# A minibinder for the damage-inducible protein DinB

A tyrosine on one helix of DinB, a damage-inducible protein from Bacillaceae, offers a binder both an aromatic face and a hydroxyl group. Charged and aliphatic side chains surround it, and a loop runs alongside. All structures and binding outcomes described here are computer predictions rather than measurements.

Target sequence: MSMLRDQYELVKQTRERLFEFCEGLDSSHYIQELEAFGWGSIRNLHVHVAMCYQAWLKRFGLKQEHVNIEDGQIKNVEEMRYLFEKVDQLVLQFLTKYEDVPNSLLKGKVSWQEEEEELSVLWLLTHTMTHEFHHKGQIVSIARHLGYTPPDTDLIIPADTEPLTAQ

Starting binder, 70 residues: SSTKAFKKILDALDQVDANSPEAKALSAFLDVLAGTGKGSRRSAREKARKVMMPMLGEKDKEEVERYLRQ

Backbone model:
Amino acid sequence: MSMLRDQYELVKQTRERLFEFCEGLDSSHYIQELEAFGWGSIRNLHVHVAMCYQAWLKRFGLKQEHVNIEDGQIKNVEEMRYLFEKVDQLVLQFLTKYEDVPNSLLKGKVSWQEEEEELSVLWLLTHTMTHEFHHKGQIVSIARHLGYTPPDTDLIIPADTEPLTAQ
Amino acid sequence: SSTKAFKKILDALDQVDANSPEAKALSAFLDVLAGTGKGSRRSAREKARKVMMPMLGEKDKEEVERYLRQ
């Protein structure tokens, strides 16, 4: 089992904690647009995280087009969970192809320039996962603004949970 | 429920060319399900049904027909 695959499993554990928290929110608060936040709502940030995985791992990495999901097309946490099941399938597909060659350079177009970029497998996985954490911070900030007390969304300290099992 | 329809449409989007008329029809029906669509709900539903039906086995066809006709 590769280190990159184990790293993604840790990211998924934090994602689940955030989903459980979001399921406890008033449904109107999940989608509530706030002008103080550039992305507007928790739902919008969740869609943005999912689309970042699609853009970098599917379009750039695997050379496959994807259909963008617009913010307003997702109404609730159950639908968001299903969208992230597709993200998980995509990440696992990418890992199956590339997990053994983290330093390999993939060449592709990026949307903001004509010249192609060369980016490593490691860069693509690191960028998408750190991007998810960046926006998770914004999600919990919105939730605090709405009067909630979100959980710790950092990596789970193993001594505070059931021991991780070997693969 | 509309969540079950959402899931089926998302599955169908995985099976079509992202730039195809089929993908556009499926995405337009997602707008209808979310209450943000601007066209006829009946027309959007029919276009989505036509795209999805050829993709399905017989058991799934009956289930999808039920969701798309609601």
């Amino acid at each position: 089992m590769s280190m990159l695959r184990d790293q993604y499993e840790l990211v998924k554990q934090t994602r689940e904690r955030l989903f459980e928290f979001c399921e406890g929110l008033d449904s109107s608060h999940y989608i509530q647009e706030l002008e103080a936040f550039g992305w507007g709502s928790i739902r919008n940030l969740h869609v943005h995280v999912a689309m970042c995985y699609q853009a970098w791992l599917k379009r750039f990495g695997l050379k496959q087009e994807h259909v963008n999901i617009e913010d307003g097309q997702i109404k609730n946490v159950e639908e968001m969970r299903y969208l992230f099941e597709k993200v998980d399938q995509l990440v696992l597909q990418f890992l199956t192809k590339y997990e053994d060659v983290p330093n390999s350079l993939l060449k592709g177009k990026v949307s903001w320039q004509e010249e192609e970029e060369e980016l490593s497998v490691l860069w693509l996985l690191t960028h998408t996962m750190t991007h998810e954490f960046h926006h998770k911070g914004q999600i919990v900030s919105i939730a605090r603004h709405l009067g909630y007390t979100p959980p710790d969304t950092d990596l789970i300290i193993p001594a505070d949970t059931e021991p991780l099992t070997a693969q | 429920s509309s969540t079950k329809a959402f899931k089926k449409i998302l599955d169908a989007l995985d099976q079509v060319d992202a730039n195809s008329p089929e993908a556009k029809a499926l995405s337009a029906f997602l707008d209808v399900l979310a209450g943000t669509g601007k066209g006829s709900r009946r027309s959007a539903r029919e276009k989505a049904r036509k795209v999805m039906m050829p993709m399905l086995g017989e058991k799934d066809k009956e289930e999808v027909e039920r969701y798309l006709r609601q």

The binder's first helix lies against that tyrosine, target Y82, and its second helix meets the loop around target Q73. Each round applies one or more swaps to the reference, meaning the best design so far. Swaps always name binder residues.

## The first helix and the face around Y82

Round 1 tests F6Q, replacing a ring that rests against target I74 and E79. Applied to this binder, the swap is predicted to be highly detrimental to binding. The variant cannot be placed reliably on the target, perhaps because a polar amide cannot supply the ring's broad nonpolar surface.

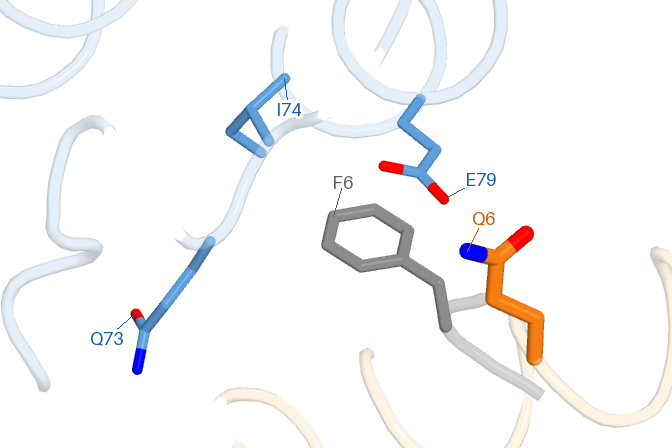
F6Q overlaid on the reference pose near target Q73, I74 and E79, with the old side chain gray, the new one orange and target residues blue. Dashes in these pictures mark polar contacts in a single prediction; the text goes by what most predictions agree on, which may be fewer bonds.

Round 2 makes K4R, at a lysine with no lasting target contact. Modelled in complex with DinB, the variant seems no different as a binder. The arginine keeps the charge and likewise stays off the target.

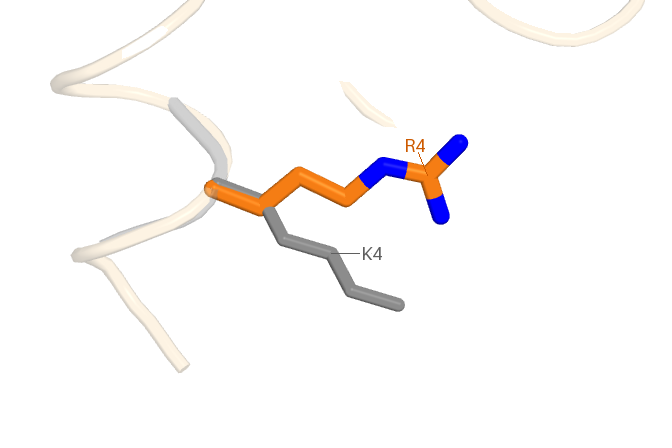
K4R, with no target residue near enough to draw.

Round 3 introduces L10R, where the leucine nestles against target Y82 and L83. The binder bearing it is predicted to fall far short of the reference. No dependable pose emerges, plausibly because a long, charged side chain is costly to bury in this nonpolar patch.

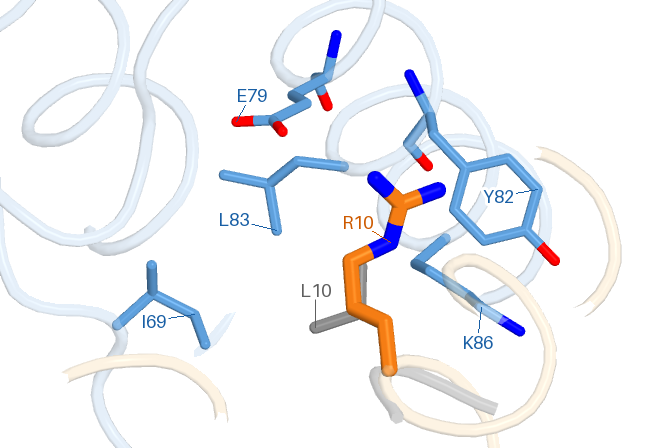
L10R overlaid on the reference pose near target Y82, L83 and K86.

Round 4 combines L10Y, at the same leucine, with S27N and L33F. Binder S27 hydrogen-bonds to target Q73, while L33 only grazes target K75. Together, the swaps are predicted to harm binding severely. The new tyrosine reaches target V67, I69, Y82, L83 and K86, and the other two positions keep their contacts, but binder K7 loses its salt bridge to target E78. The larger ring may displace the helix, although no swap can be singled out.

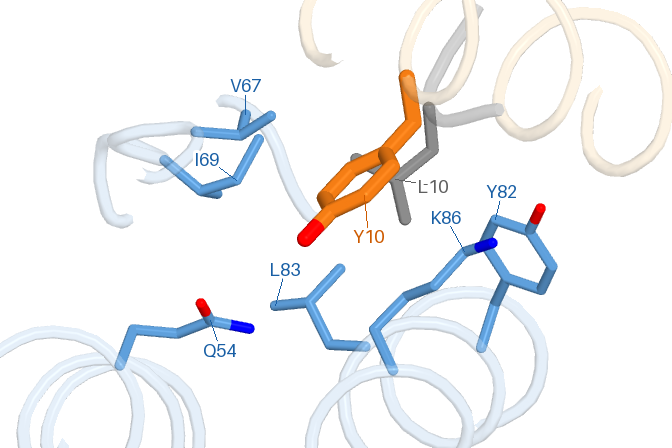
L10Y among target V67, I69, Y82, L83 and K86.

Round 5 tests D11Y. The aspartate lies against target Y82, hydrogen-bonds to it and forms a salt bridge with target K86. The modelled variant appears to be a much weaker binder. Its tyrosine hydrogen-bonds to target E85 and Q89 instead, and binder K7 switches its salt bridge from E78 to E85. These new bonds apparently cannot replace a compact acid that engages Y82 and K86 together.

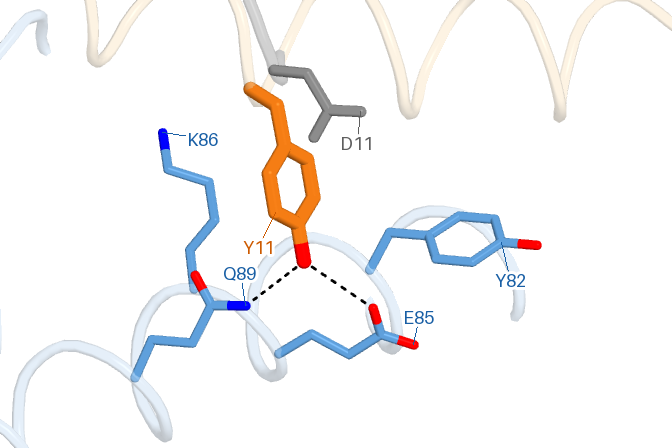
D11Y near target Y82, E85, K86 and Q89.

Round 6 makes K7Y, replacing a lysine that lies along target Y82 and pairs with target E78. The binder bearing it is expected to perform far below the reference. The tyrosine still touches Y82 and hydrogen-bonds to E78, which suggests that the missing positive charge is what matters.

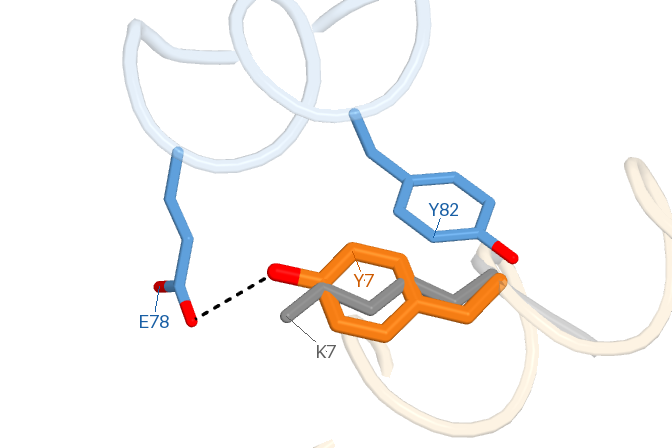
K7Y beside target E78 and Y82.

Round 7 introduces S2T, at a serine that just brushes target K75 and E79. The swap is predicted to be neutral for binding. The threonine gains a hydrogen bond to K75, probably worth little at the exposed end of a helix.

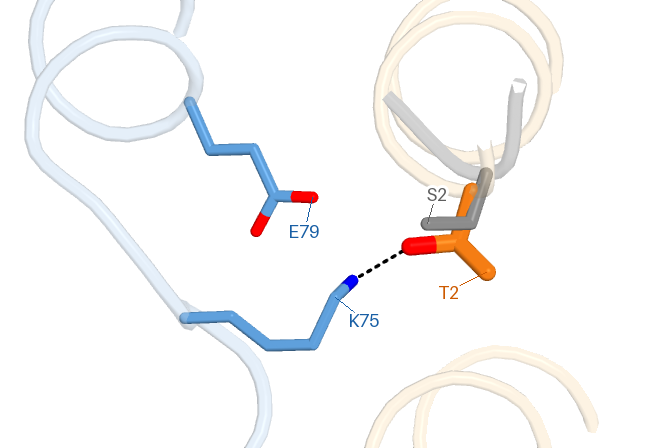
S2T near target K75 and E79.

Round 8 tests I9A, at an isoleucine that does not consistently touch the target. Modelled in complex, the variant seems a stronger binder, and it becomes the reference. The alanine also stays clear, and binder K7 loses some close contact with target E78 while keeping the salt bridge. The contacts do not explain the gain, though alanine's preference for helices might contribute.

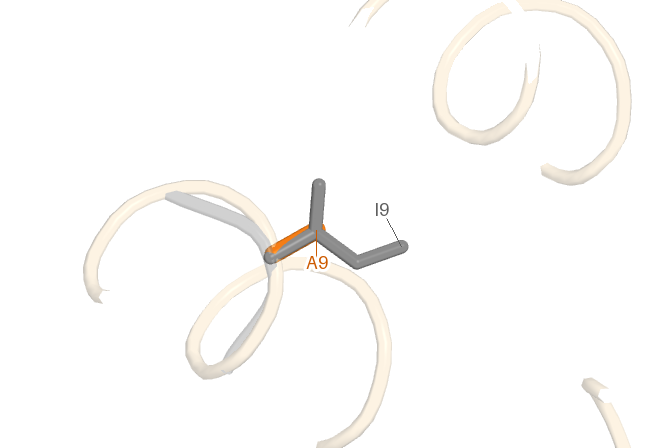
I9A, with no target residue within drawing range.

## Both helices and the loop around Q73

Round 9 combines A5M and Q15K, both off the interface, with L30M, whose leucine leans on target Q73. The binder bearing them is predicted to outperform the reference and takes its place, retaining I9A. M30 still meets Q73, M5 and K15 stay off the target, and binder T3 gains hydrogen bonds to target N76 and E79. The start of the first helix may sit better, but the credit belongs to the set.

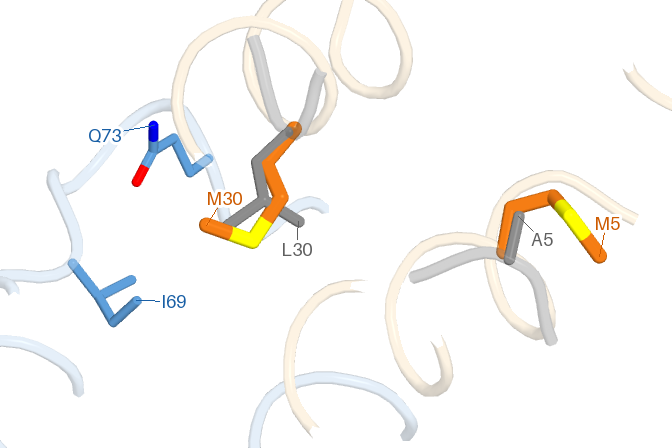
L30M and A5M, shown with target I69 and Q73.

Round 10 makes F6M, L33A and A34G. Binder F6 rests against target I74 and E79, L33 skims target K75, and A34 touches target Q73 and K75. Applied together, the swaps are predicted to be very damaging to binding. M6 keeps E79 but loses I74, A33 and G34 make only glancing contact, and binder L10 slips off target L83 and K86. Loss of the ring is a plausible cause, as in round 1, but is not isolated here.

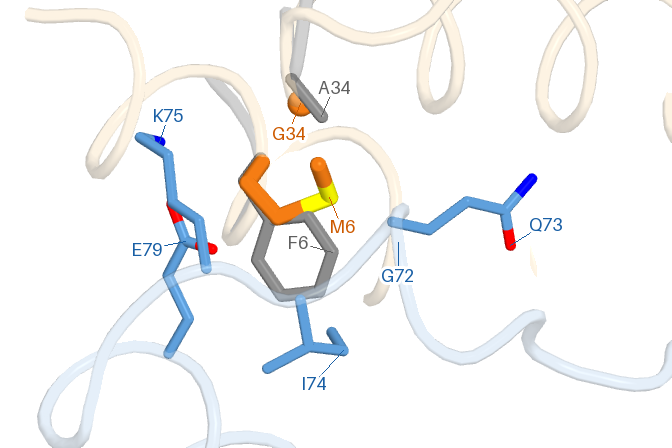
F6M and A34G near target G72, Q73, I74, K75 and E79.

## The rim of the interface and the surface beyond

Round 11 tests S43E, at a third-helix serine with no regular target contact. The modelled variant appears to bind about as well as the reference. The glutamate finds no partner on DinB, which probably explains the indifference.

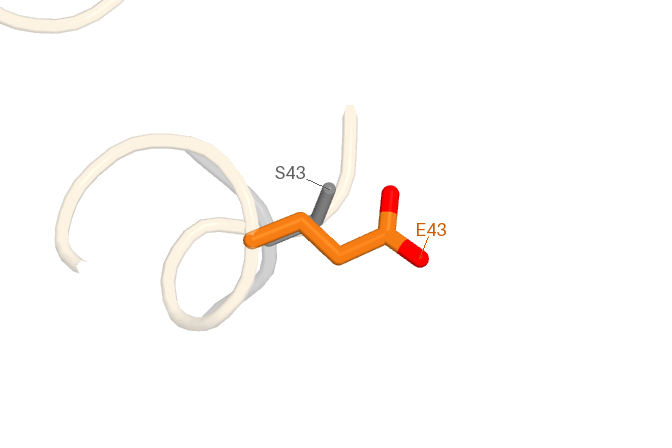
S43E, with no target residue close enough to show.

Round 12 combines D11G, A18H and M30Q. Binder D11 engages target Y82 and K86, A18 sits against target E65 and H66, and M30 meets target Q73. The binder bearing these swaps is predicted to do far worse than the reference. No trustworthy complex is obtained. Removing the acid at position 11 would fit round 5, and glycine can loosen a helix, but either other swap could contribute.

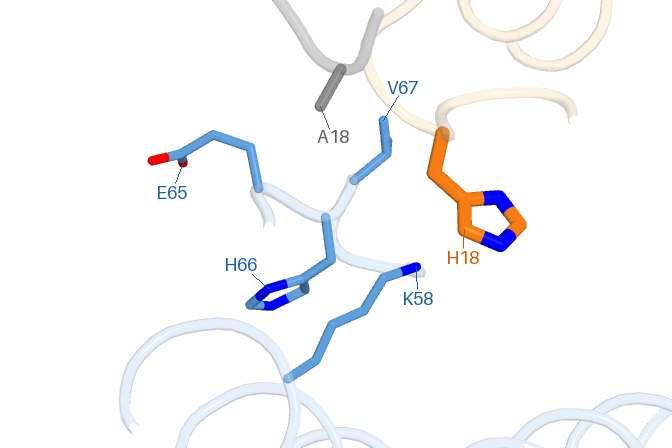
A18H overlaid on the reference pose near target K58, E65, H66 and V67.

Round 13 introduces S40P, in a binder loop at a position that does not engage the target. The swap is predicted to be detrimental to binding. Proline makes no contact either, so any explanation is indirect: its rigid backbone may strain the loop following the second helix.

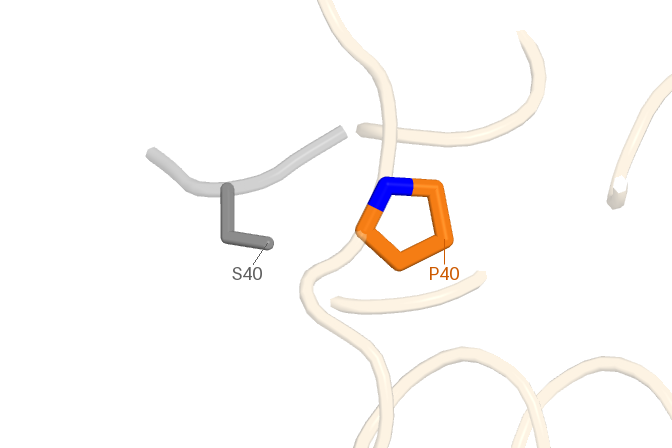
S40P with the reference overlaid on the new pose and no target residue in drawing range.

Round 14 tests A34G alone, removing the methyl group that touches target Q73 and K75. Modelled in complex, this variant seems neither stronger nor weaker. The glycine merely brushes target G72 and K75, while binder T36 settles against G72, perhaps compensating. A34G by itself therefore does not account for round 10.

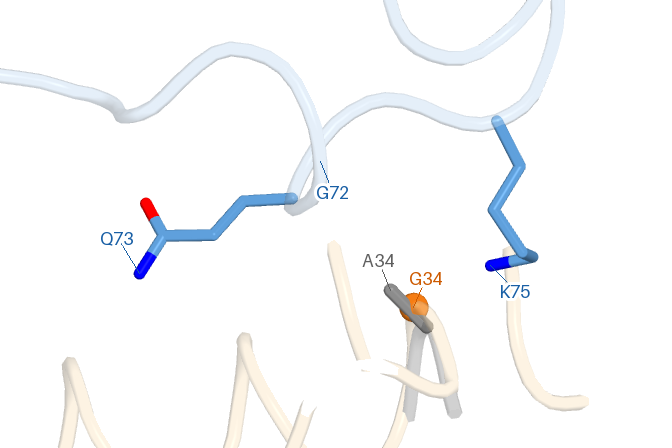
A34G beside target G72, Q73 and K75.

Round 15 makes R66A, at a fourth-helix arginine with no persistent target contact. The binder bearing it is expected to perform like the reference. The alanine is also uninvolved, so the charge here appears dispensable.

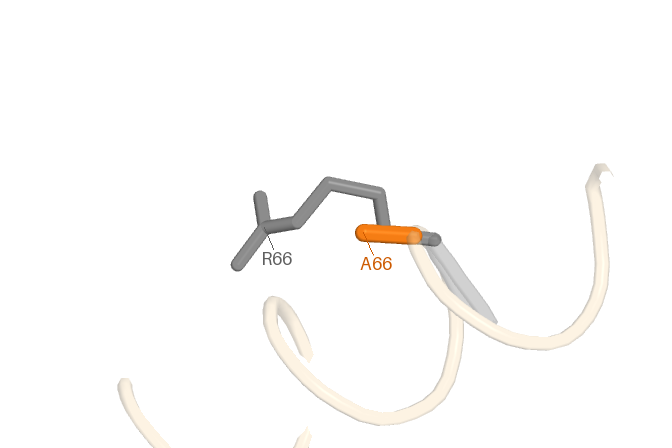
R66A, with no target residue nearby to draw.

Round 16 combines D31S, A34G and K61R. Binder D31 touches and hydrogen-bonds to target Q73, A34 meets target Q73 and K75, and K61 lies off the interface. The set is predicted to be neutral for binding. S31 keeps the hydrogen bond, G34 just skirts target G72 as binder T36 again meets it, and R61 stays clear. Since Q73 is uncharged, a hydroxyl can plausibly stand in for the acid.

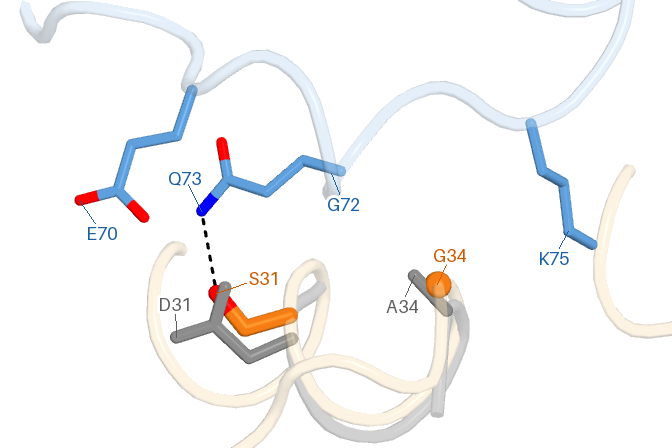
A34G and D31S near target E70, G72, Q73 and K75.

Round 17 tests D14E, A18T and A34M. Binder D14 forms a salt bridge with target K86, A18 touches target E65 and H66, and A34 meets target Q73 and K75. The modelled variant appears to be a weaker binder. E14 keeps the bridge and reaches target V67, T18 hydrogen-bonds to the H66 backbone, and M34 spreads over target G72 through K75. The added contacts do not explain the loss; the larger side chains may crowd the rim, though their effects cannot be separated.

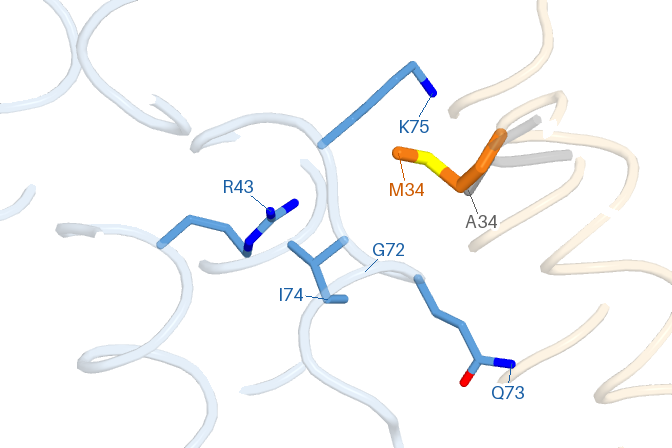
A34M near target R43, G72, Q73, I74 and K75.

## The whole interface

The best design comes from round 9 and carries A5M, I9A, Q15K and L30M. It is predicted to bind better than the starting design, with a confidently modelled interface.

Final binder: SSTKMFKKALDALDKVDANSPEAKALSAFMDVLAGTGKGSRRSAREKARKVMMPMLGEKDKEEVERYLRQ

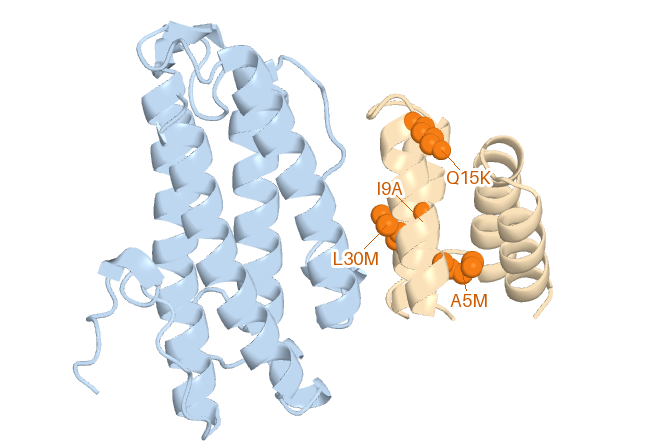
The final complex, with the target pale blue, the binder pale orange and side chains that differ from the start as orange spheres.

The predictions favor a first helix with a nonpolar core flanked by matched charges. In the core, they prefer phenylalanine at binder position 6 against target I74 and E79, and leucine at 10 against target Y82 and L83. On the flanks, they prefer a positive side chain at 7 for target E78 and a short acid at 11 for target Y82 and K86. Binder D14 also pairs with K86, and T3 hydrogen-bonds to target N76 and E79, though neither is tested alone.

Around target Q73, the favored design places hydrogen-bonding side chains at binder positions 27 and 31, methionine at 30 and a small residue at 34, with some latitude at 31 and 34. Away from the target, alanine is preferred to isoleucine at 9. The predictions argue against a polar replacement at 6, arginine at 10, tyrosine at 7 or 11, proline at 40, and enlarging 14, 18 and 34 together. On this surface, extra contacts alone do not imply stronger predicted binding.